# A nanobody interface on a bacterial acylphosphatase

The starting design is a 119-residue nanobody that sits across the strands and neighbouring loops of an acylphosphatase from a Chloroflexota bacterium. All structures here are computed, and every statement about binding is a prediction from scoring a modelled interface, not a measurement.

Target sequence: MANAAGVAGPVSAERLTVRVAGRVQGVGFRWWVRRQADRLGVVGWVMNADDERSIEVVAEGSATALTELEQLLHAGPPGAMVESVEAHRGPPSGEFDRFGIMRP

Starting nanobody: EVQLVESGGGLVQPGRSLTLSCAASGFTVSSYFMGWYRQAPGKQRELVAAIFRGVTFYADSVKGRFTISRDNAKNSIYLQMNSLRPEDTALYYCARKRGLFSTPKHIVWGQGTQVTVSS

Predicted complex (target, then binder):
């Protein structure tokens, strides 16, 4: 059951909800976020927002893992240009068991 | 035709509770991000709460007091509002959204229901 990220289900203390805006759609951002989330042991999802220039991320995990994910989102993958990161913290739902890519 | 019909607004005293309802037709609520917005006099319309599947979001000003929920059998969403304050006074709108942070042009709005909290 354990994977390289060490997540067997939600062991999370927090939820992070993020809007990342800029040149962030069509540049491999969602797949990059999934890879970072898997490495950090966070669960949740990422999707393109309907404004054609932002993505939405919902992540649940330890406070430390979420802080690292948030820092990574400010940088983004090669080819992206991150102009802003709007982040919110809150209690987790506990319903995620993996990190996925969602379509709107 | 897509329609959203809000109900349950009213005049209540501070500290009391109220439940808003939104009945949807023309689409399945479980297939969309749904939300409640509010607009106080002289202010911009603001997101209060949103729901998609099991994920909920709340504005900081209402966390711990308001709860959004969905009843798929009734094709409806609700907003349970506890510990109401005068600053919660606003016209409350049900919304069908395309994401947690949808742009207004892609939101389908209801007509709104008035909530007034006064001593």
């Amino acid at each position: 059951m354990a994977n390289a990220a060490g997540v067997a289900g939600p062991v999370s203390a927090e939820r992070l909800t993020v809007r990342v805006a800029g040149r962030v759609q069509g540049v491999g951002f969602r797949w990059w976020v999934r890879r970072q989330a898997d490495r950090l042991g966070v669960v949740g999802w990422v999707m393109n927002a309907d404004d054609e220039r932002s993505i939405e991320v919902v992540a649940e995990g330890s406070a430390t893992a979420l802080t690292e994910l948030e820092q990574l989102l400010h940088a983004g993958p090669p080819g992206a240009m991150v102009e802003s990161v709007e982040a919110h913290r809150g209690p987790p739902s506990g319903e995620f068991d993996r990190f996925g890519i969602m379509r709107p | 035709e897509v329609q959203l019909v809000e109900s349950g607004g009213g005049l209540v005293q501070p500290g009391r509770s109220l439940t808003l309802s939104c009945a949807a037709s023309g689409f399945t609520v479980s297939s969309y991000f749904m939300g409640w917005y509010r607009q106080a006099p002289g202010k911009q319309r603001e997101l209060v709460a949103a729901i998609f599947r099991g994920v909920t979001f709340y504005a900081d000003s209402v966390k711990g007091r308001f709860t959004i929920s969905r009843d798929n059998a009734k094709n409806s969403i609700y907003l349970q509002m506890n510990s109401l304050r005068p600053e919660d006074t606003a016209l409350y709108y049900c919304a069908r959204k395309r994401g947690l942070f949808s742009t207004p042009k892609h939101i389908v709005w209801g007509q709104g229901t008035q909530v007034t909290v006064s001593s």

Numbering is sequential along each chain and follows no antibody scheme. In CDR1, binder F33 rests on target W45 and M47. In CDR2, F52 meets target M102, V55 lies against target R15, V58 and F96, and F57 touches target H88. CDR3 sets F101 among target T17, R19, E56 and H88, while binder R98, T103 and H106 face the acidic target loop containing D50 and D51.

Each variant is made from, and compared with, the incumbent, the best design so far. Changes carry forward only when a variant replaces it.

## The acidic loop and the strand surface

With T103->R in CDR3, predicted affinity is lower. Threonine touches target D51, whereas the arginine variant cannot be placed reliably. A positive charge might seem suited to an acidic loop, but the long side chain may not fit here.

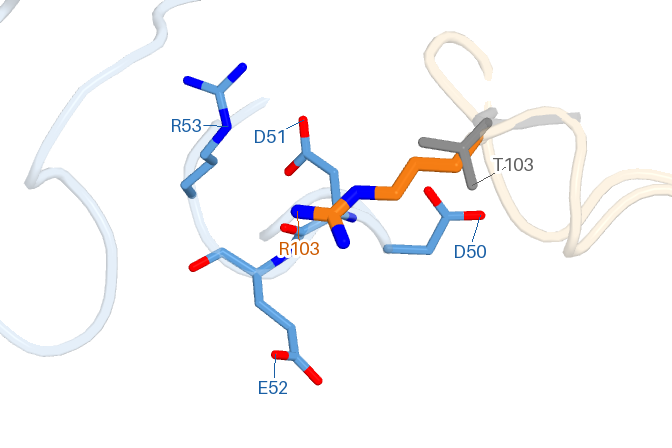
T103->R is overlaid on the earlier pose near target D50, D51 and E52, with the old side chain gray, the new orange and target residues blue. Each close-up shows one of several predicted models, with close polar atoms joined by dashes; only those that persist from model to model count as bonds in the text.

The pair F33->Y and V55->L gives weaker predicted binding. The original residues occupy largely hydrophobic patches, around target W45 and V58 respectively, and the variant has no dependable binding mode. The added hydroxyl or the longer aliphatic chain could be responsible.

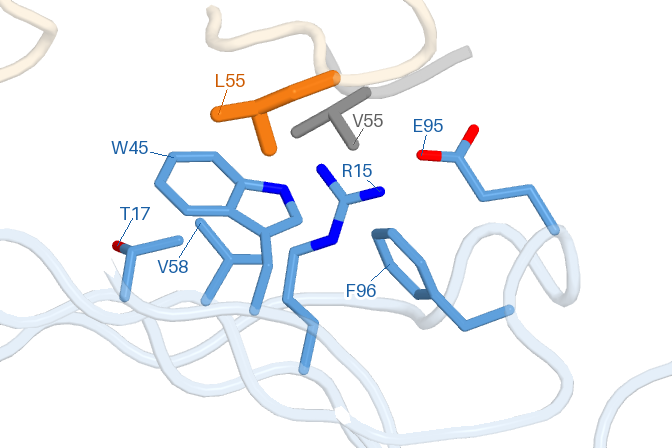
V55->L is shown with target R15, W45, V58 and F96.

F101->T is inferior by the score. Phenylalanine spans target T17, R19, E56 and H88, with a backbone hydrogen bond to E56. With threonine the placement becomes uncertain, suggesting that a small polar residue cannot cover this strand surface as a ring does.

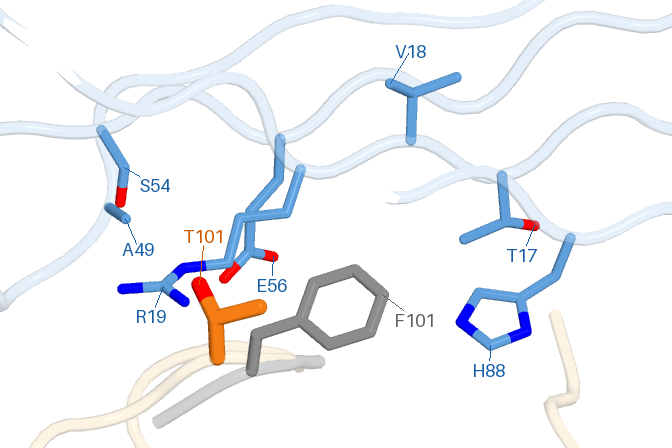
F101->T is overlaid on the earlier pose among target T17, R19, E56 and H88.

T103->D yields higher predicted affinity and becomes the incumbent. Threonine's contact with target D51 gives way to a backbone hydrogen bond with target D50. Since aspartate helps beside an acidic loop where arginine does not, local geometry probably matters more here than opposite charges.

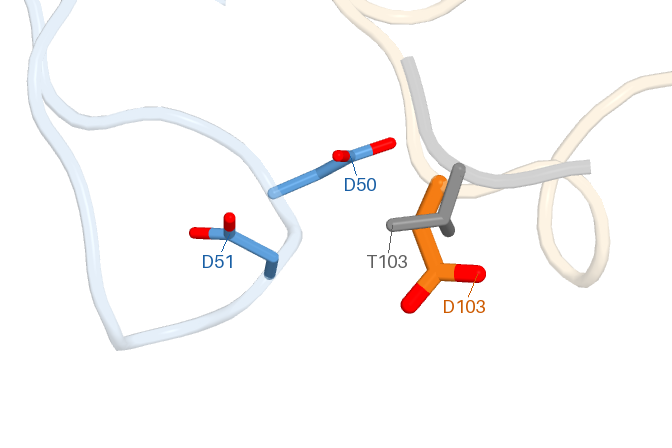
T103->D is shown beside target D50 and D51.

The F101->W variant is expected to be a stronger binder and is carried forward. Tryptophan keeps phenylalanine's packing partners and the backbone bond to target E56, loses one that the incumbent makes to target R19, and reaches target V18 and E86. The larger indole appears to cover the strands more fully.

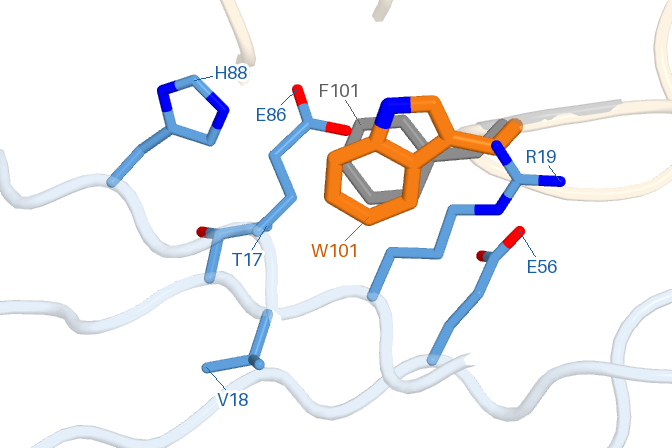
F101->W is shown among target T17, V18, R19, E56, E86 and H88.

Predicted binding is weaker with K105->E in CDR3, so lysine stays. Neither residue makes a persistent contact with the target, and the contacts do not explain the result.

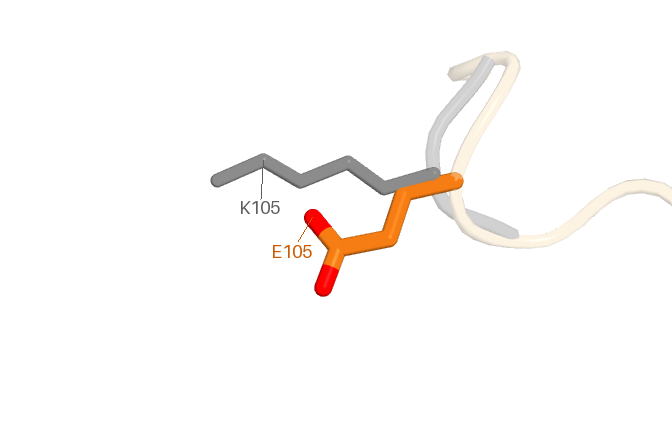
K105->E is shown with no target residue close enough to draw.

## The CDR2 and CDR3 contact patches

Together, F52->G and H106->K are superior by the score, and both enter the incumbent. Glycine gives up phenylalanine's contact with target M102. Where histidine hydrogen-bonds to target D50, lysine lies against that residue and bonds to its backbone.

Elsewhere, binder R53 gains packing and a backbone hydrogen bond with target W45, plus a bond to the backbone of target R103. Binder F33, G54 and V55 lose contacts with target M102, E95 and F96, respectively. Removing the ring may let CDR2 settle differently, although neither change can be credited alone.

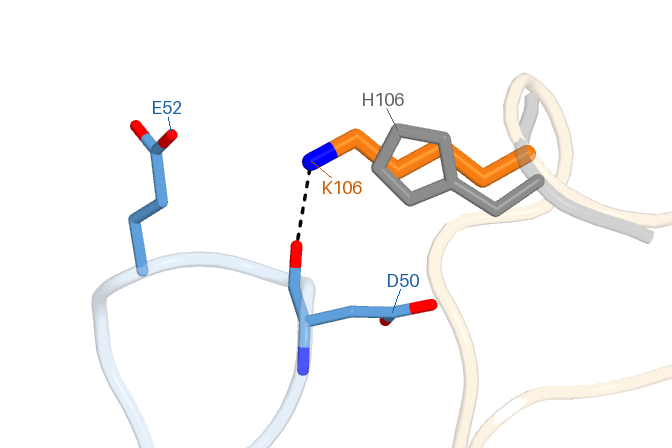
H106->K is shown beside target D50 and E52.

Combining V55->Q with W101->H makes predicted affinity far lower. Valine now nestles against target R15, W45 and V58, while tryptophan covers the strands around target T17 and R19. The variant finds no convincing position, plausibly because both patches receive more polar side chains.

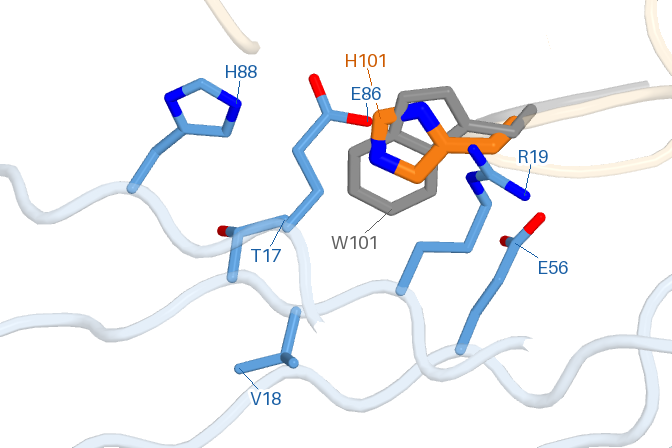
W101->H is shown among target T17, R19, E56 and H88.

A variant with W101->F and K106->H is expected to be a weaker binder. Phenylalanine loses target V18, E86 and H88, while histidine still touches and hydrogen-bonds to target D50. Binder R98 and D103 also lose target P104 and D51, respectively. The smaller ring is a plausible contributor, given the earlier single change at 101, but histidine's share is unresolved.

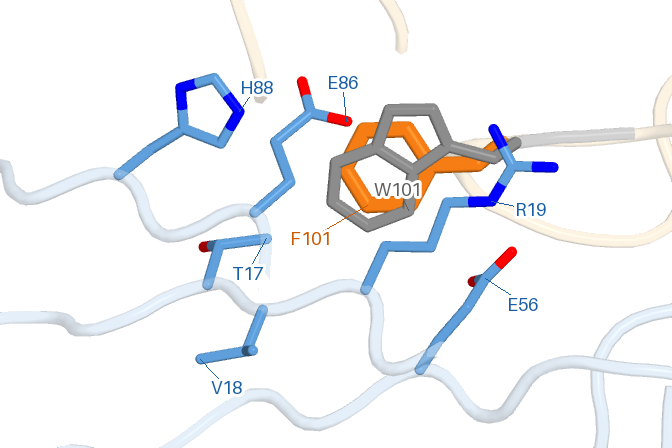
W101->F is shown with target V18, R19, E56, E86 and H88.

When R53->D accompanies W101->F, predicted binding is far weaker. Arginine engages target W45, M102 and R103, and tryptophan spans the strands; without them, no reliable complex emerges. Short, acidic aspartate offers neither arginine's reach nor its side-chain hydrogen-bond donors, which may compound the cost of the smaller ring.

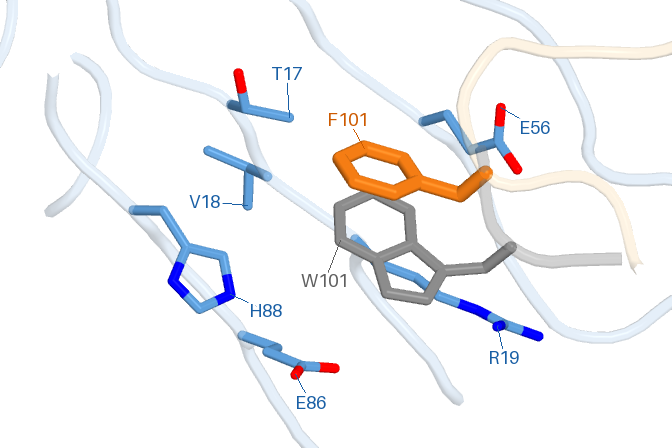
W101->F is shown against target T17, R19, E56 and H88.

K105->E, made on the present incumbent, leaves predicted affinity about the same and is not retained. Again, neither residue holds a target contact. Its earlier penalty may therefore depend on the surrounding sequence.

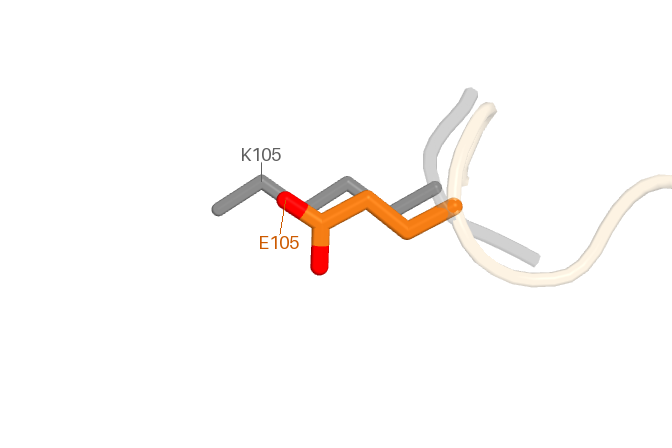
K105->E appears without any nearby target residue.

L100->S is far inferior by the score. Leucine's link to the target is a backbone hydrogen bond with E56, which serine could in principle preserve, yet the variant's placement is uncertain. The leucine side chain may help shape CDR3, though the contacts do not establish this.

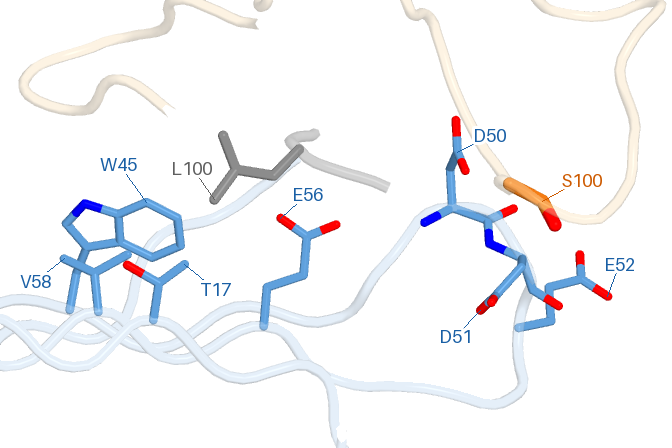
L100->S is overlaid on the earlier pose near target T17, W45, E56 and V58.

## CDR2 and the surface near target R15 and H88

Predicted binding is essentially unchanged by F57->L, and the incumbent stands. Both side chains lean on target H88, and binder W101 gains a hydrogen bond to target E86. An aliphatic group apparently serves about as well as a ring here.

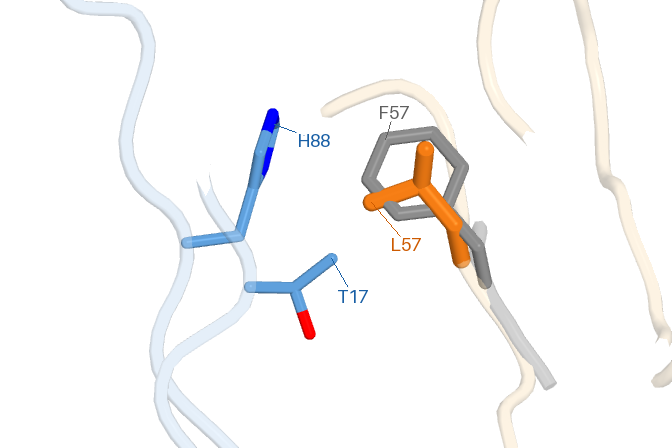
F57->L is shown with target T17 and H88.

T56->K is level with the incumbent by the score and is not adopted. Threonine and lysine both only graze target R15, consistent with a peripheral position that has room for a longer side chain.

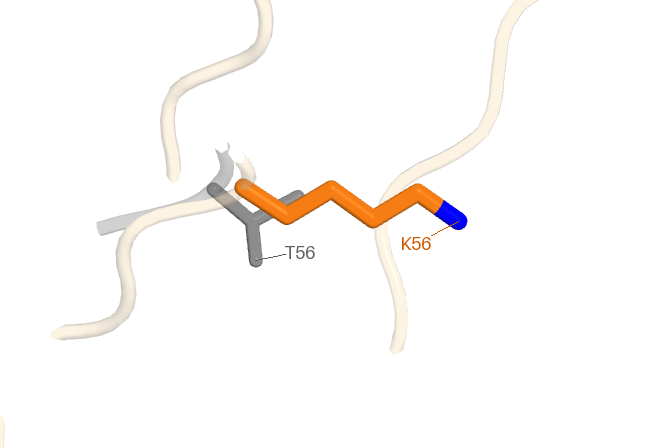
T56->K is shown with no target residue within drawing distance.

With T56->G and R98->Q, predicted affinity is lower. Position 56 remains at the fringe of target R15, while glutamine keeps arginine's contact with target D50 but loses target P104. Lost reach, lost positive charge near the acidic loop, or a more flexible CDR2 could each contribute.

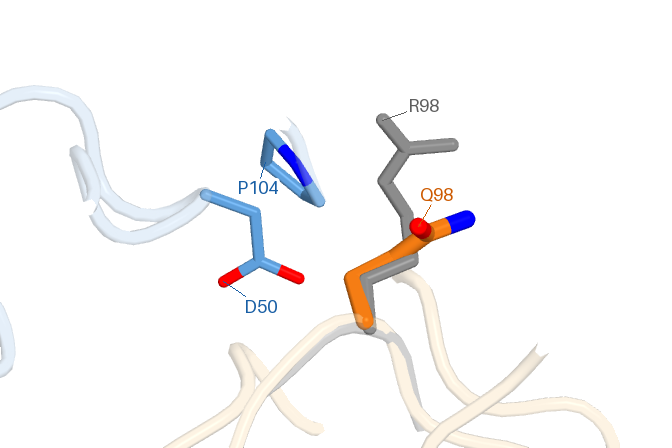
R98->Q is shown with target D50 and P104.

## CDR1, CDR2 and the region around target W45

The variant carrying F33->H and G54->M is expected to be a far weaker binder. In the incumbent, F33 lies on target W45 and M47, and G54 makes a backbone hydrogen bond to target R15. The variant cannot be positioned with confidence. Histidine may be too polar for its patch, or methionine may crowd the CDR2 turn.

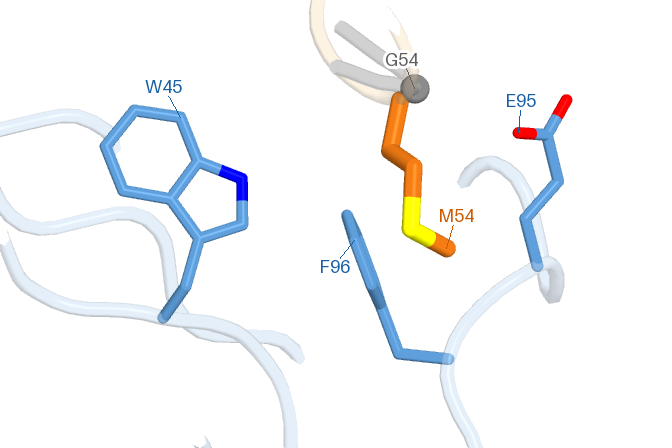
G54->M is overlaid on the earlier pose near target W45, E95 and F96.

V29->F with T56->E gives stronger predicted binding, and both changes are kept. Neither residue at CDR1 position 29 steadily touches the target, glutamate only brushes target R15 as threonine does, and binder R98 loses target P104. The contacts do not explain the gain; attraction to target R15 and altered support for CDR1 are both possibilities.

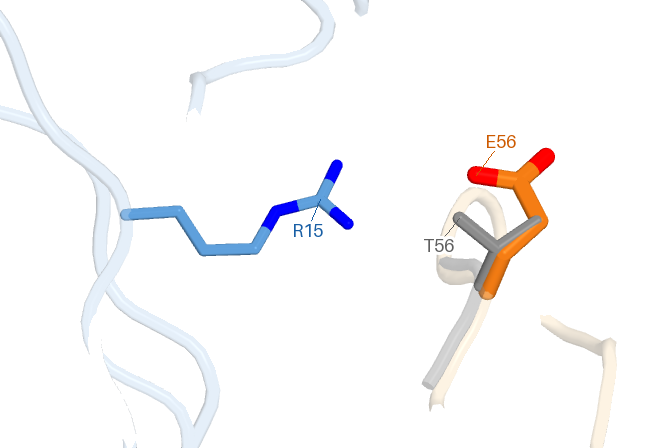
T56->E is shown near target R15.

Predicted affinity is far lower after F33->L. Leucine fails to maintain the ring's contacts with target W45 and M47. Binder R53 also loses its packing against target W45 and M102, and binder V55 loses target R15. New hydrogen bonds from binder E56 and W101 to target R15 and E86, respectively, do not compensate. The ring thus appears to support the neighbouring CDR2 contacts as well as making its own.

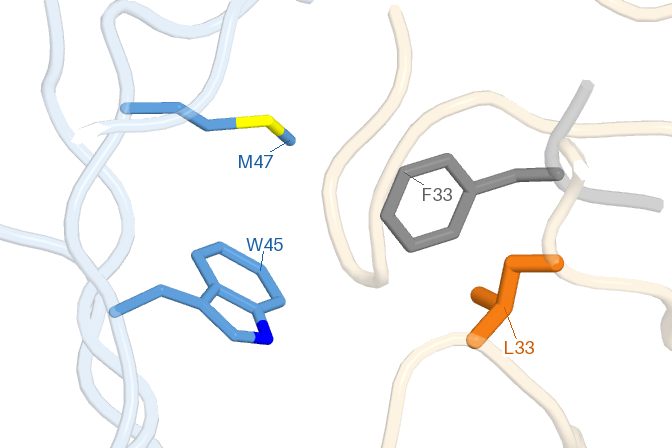
F33->L is shown beside target W45 and M47.

R53->T is inferior by the score, so arginine remains. Threonine still touches target M102 but loses the packing and backbone bond with target W45 and the bond to the backbone of target R103. Binder F33 gains target M102, and framework K63 bonds to the backbone of target R89, but these seem not to replace arginine's reach.

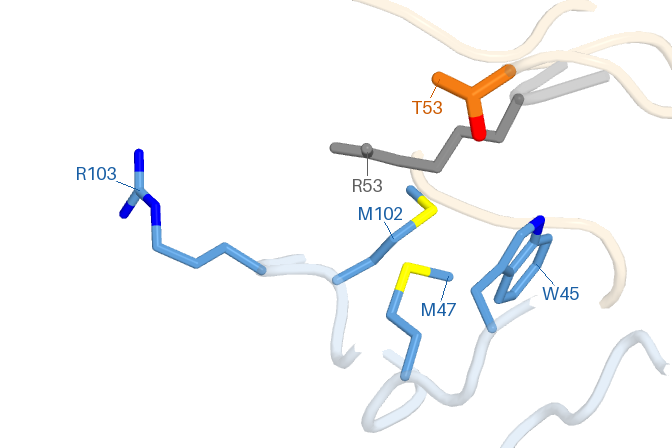
R53->T is shown with target W45, M47, M102 and R103.

## The interface as a whole

The best design carries V29->F, F52->G, T56->E, F101->W, T103->D and H106->K. Its predicted affinity is far higher than that of the start, and its interface is modelled with confidence.

Final nanobody: EVQLVESGGGLVQPGRSLTLSCAASGFTFSSYFMGWYRQAPGKQRELVAAIGRGVEFYADSVKGRFTISRDNAKNSIYLQMNSLRPEDTALYYCARKRGLWSDPKKIVWGQGTQVTVSS

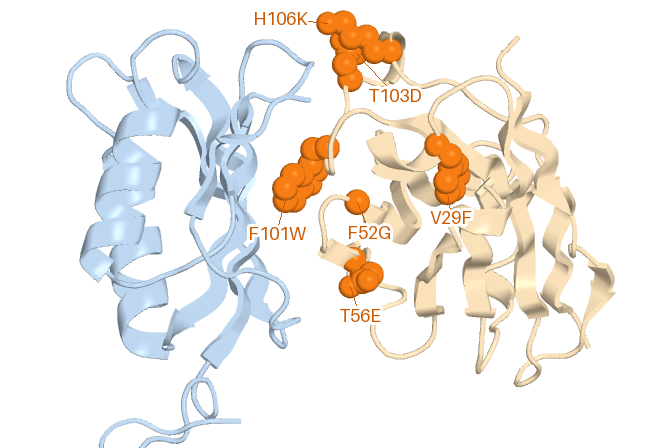
The final complex shows the target in pale blue, the binder in pale orange and side chains that differ from the start as orange spheres.

The predictions favor a binder with aromatic anchors at 101 and 33. Tryptophan at 101 covers target T17, V18, R19, E56, E86 and H88, and phenylalanine at 33 rests on target W45 and M47. A long arginine at 53 connects target W45, M102 and the backbone of R103. Leucine at 100 is also preferred, as are G54 and V55, although the evidence for those CDR2 residues comes only from paired changes.

At the acidic loop, the favored residue at 103 is a short aspartate, bonded through the backbone to target D50. Binder R98 and K106 also meet D50, and K106 forms a salt bridge with target E52 in the final model. The support for K106 with G52, like that for F29 with E56, belongs to the pair.

Binder position 57 tolerates leucine and position 56 tolerates lysine. The predictions argue against shrinking the aromatic anchors, placing short polar residues at 53 or 100, and putting arginine at 103 simply because the facing loop is acidic.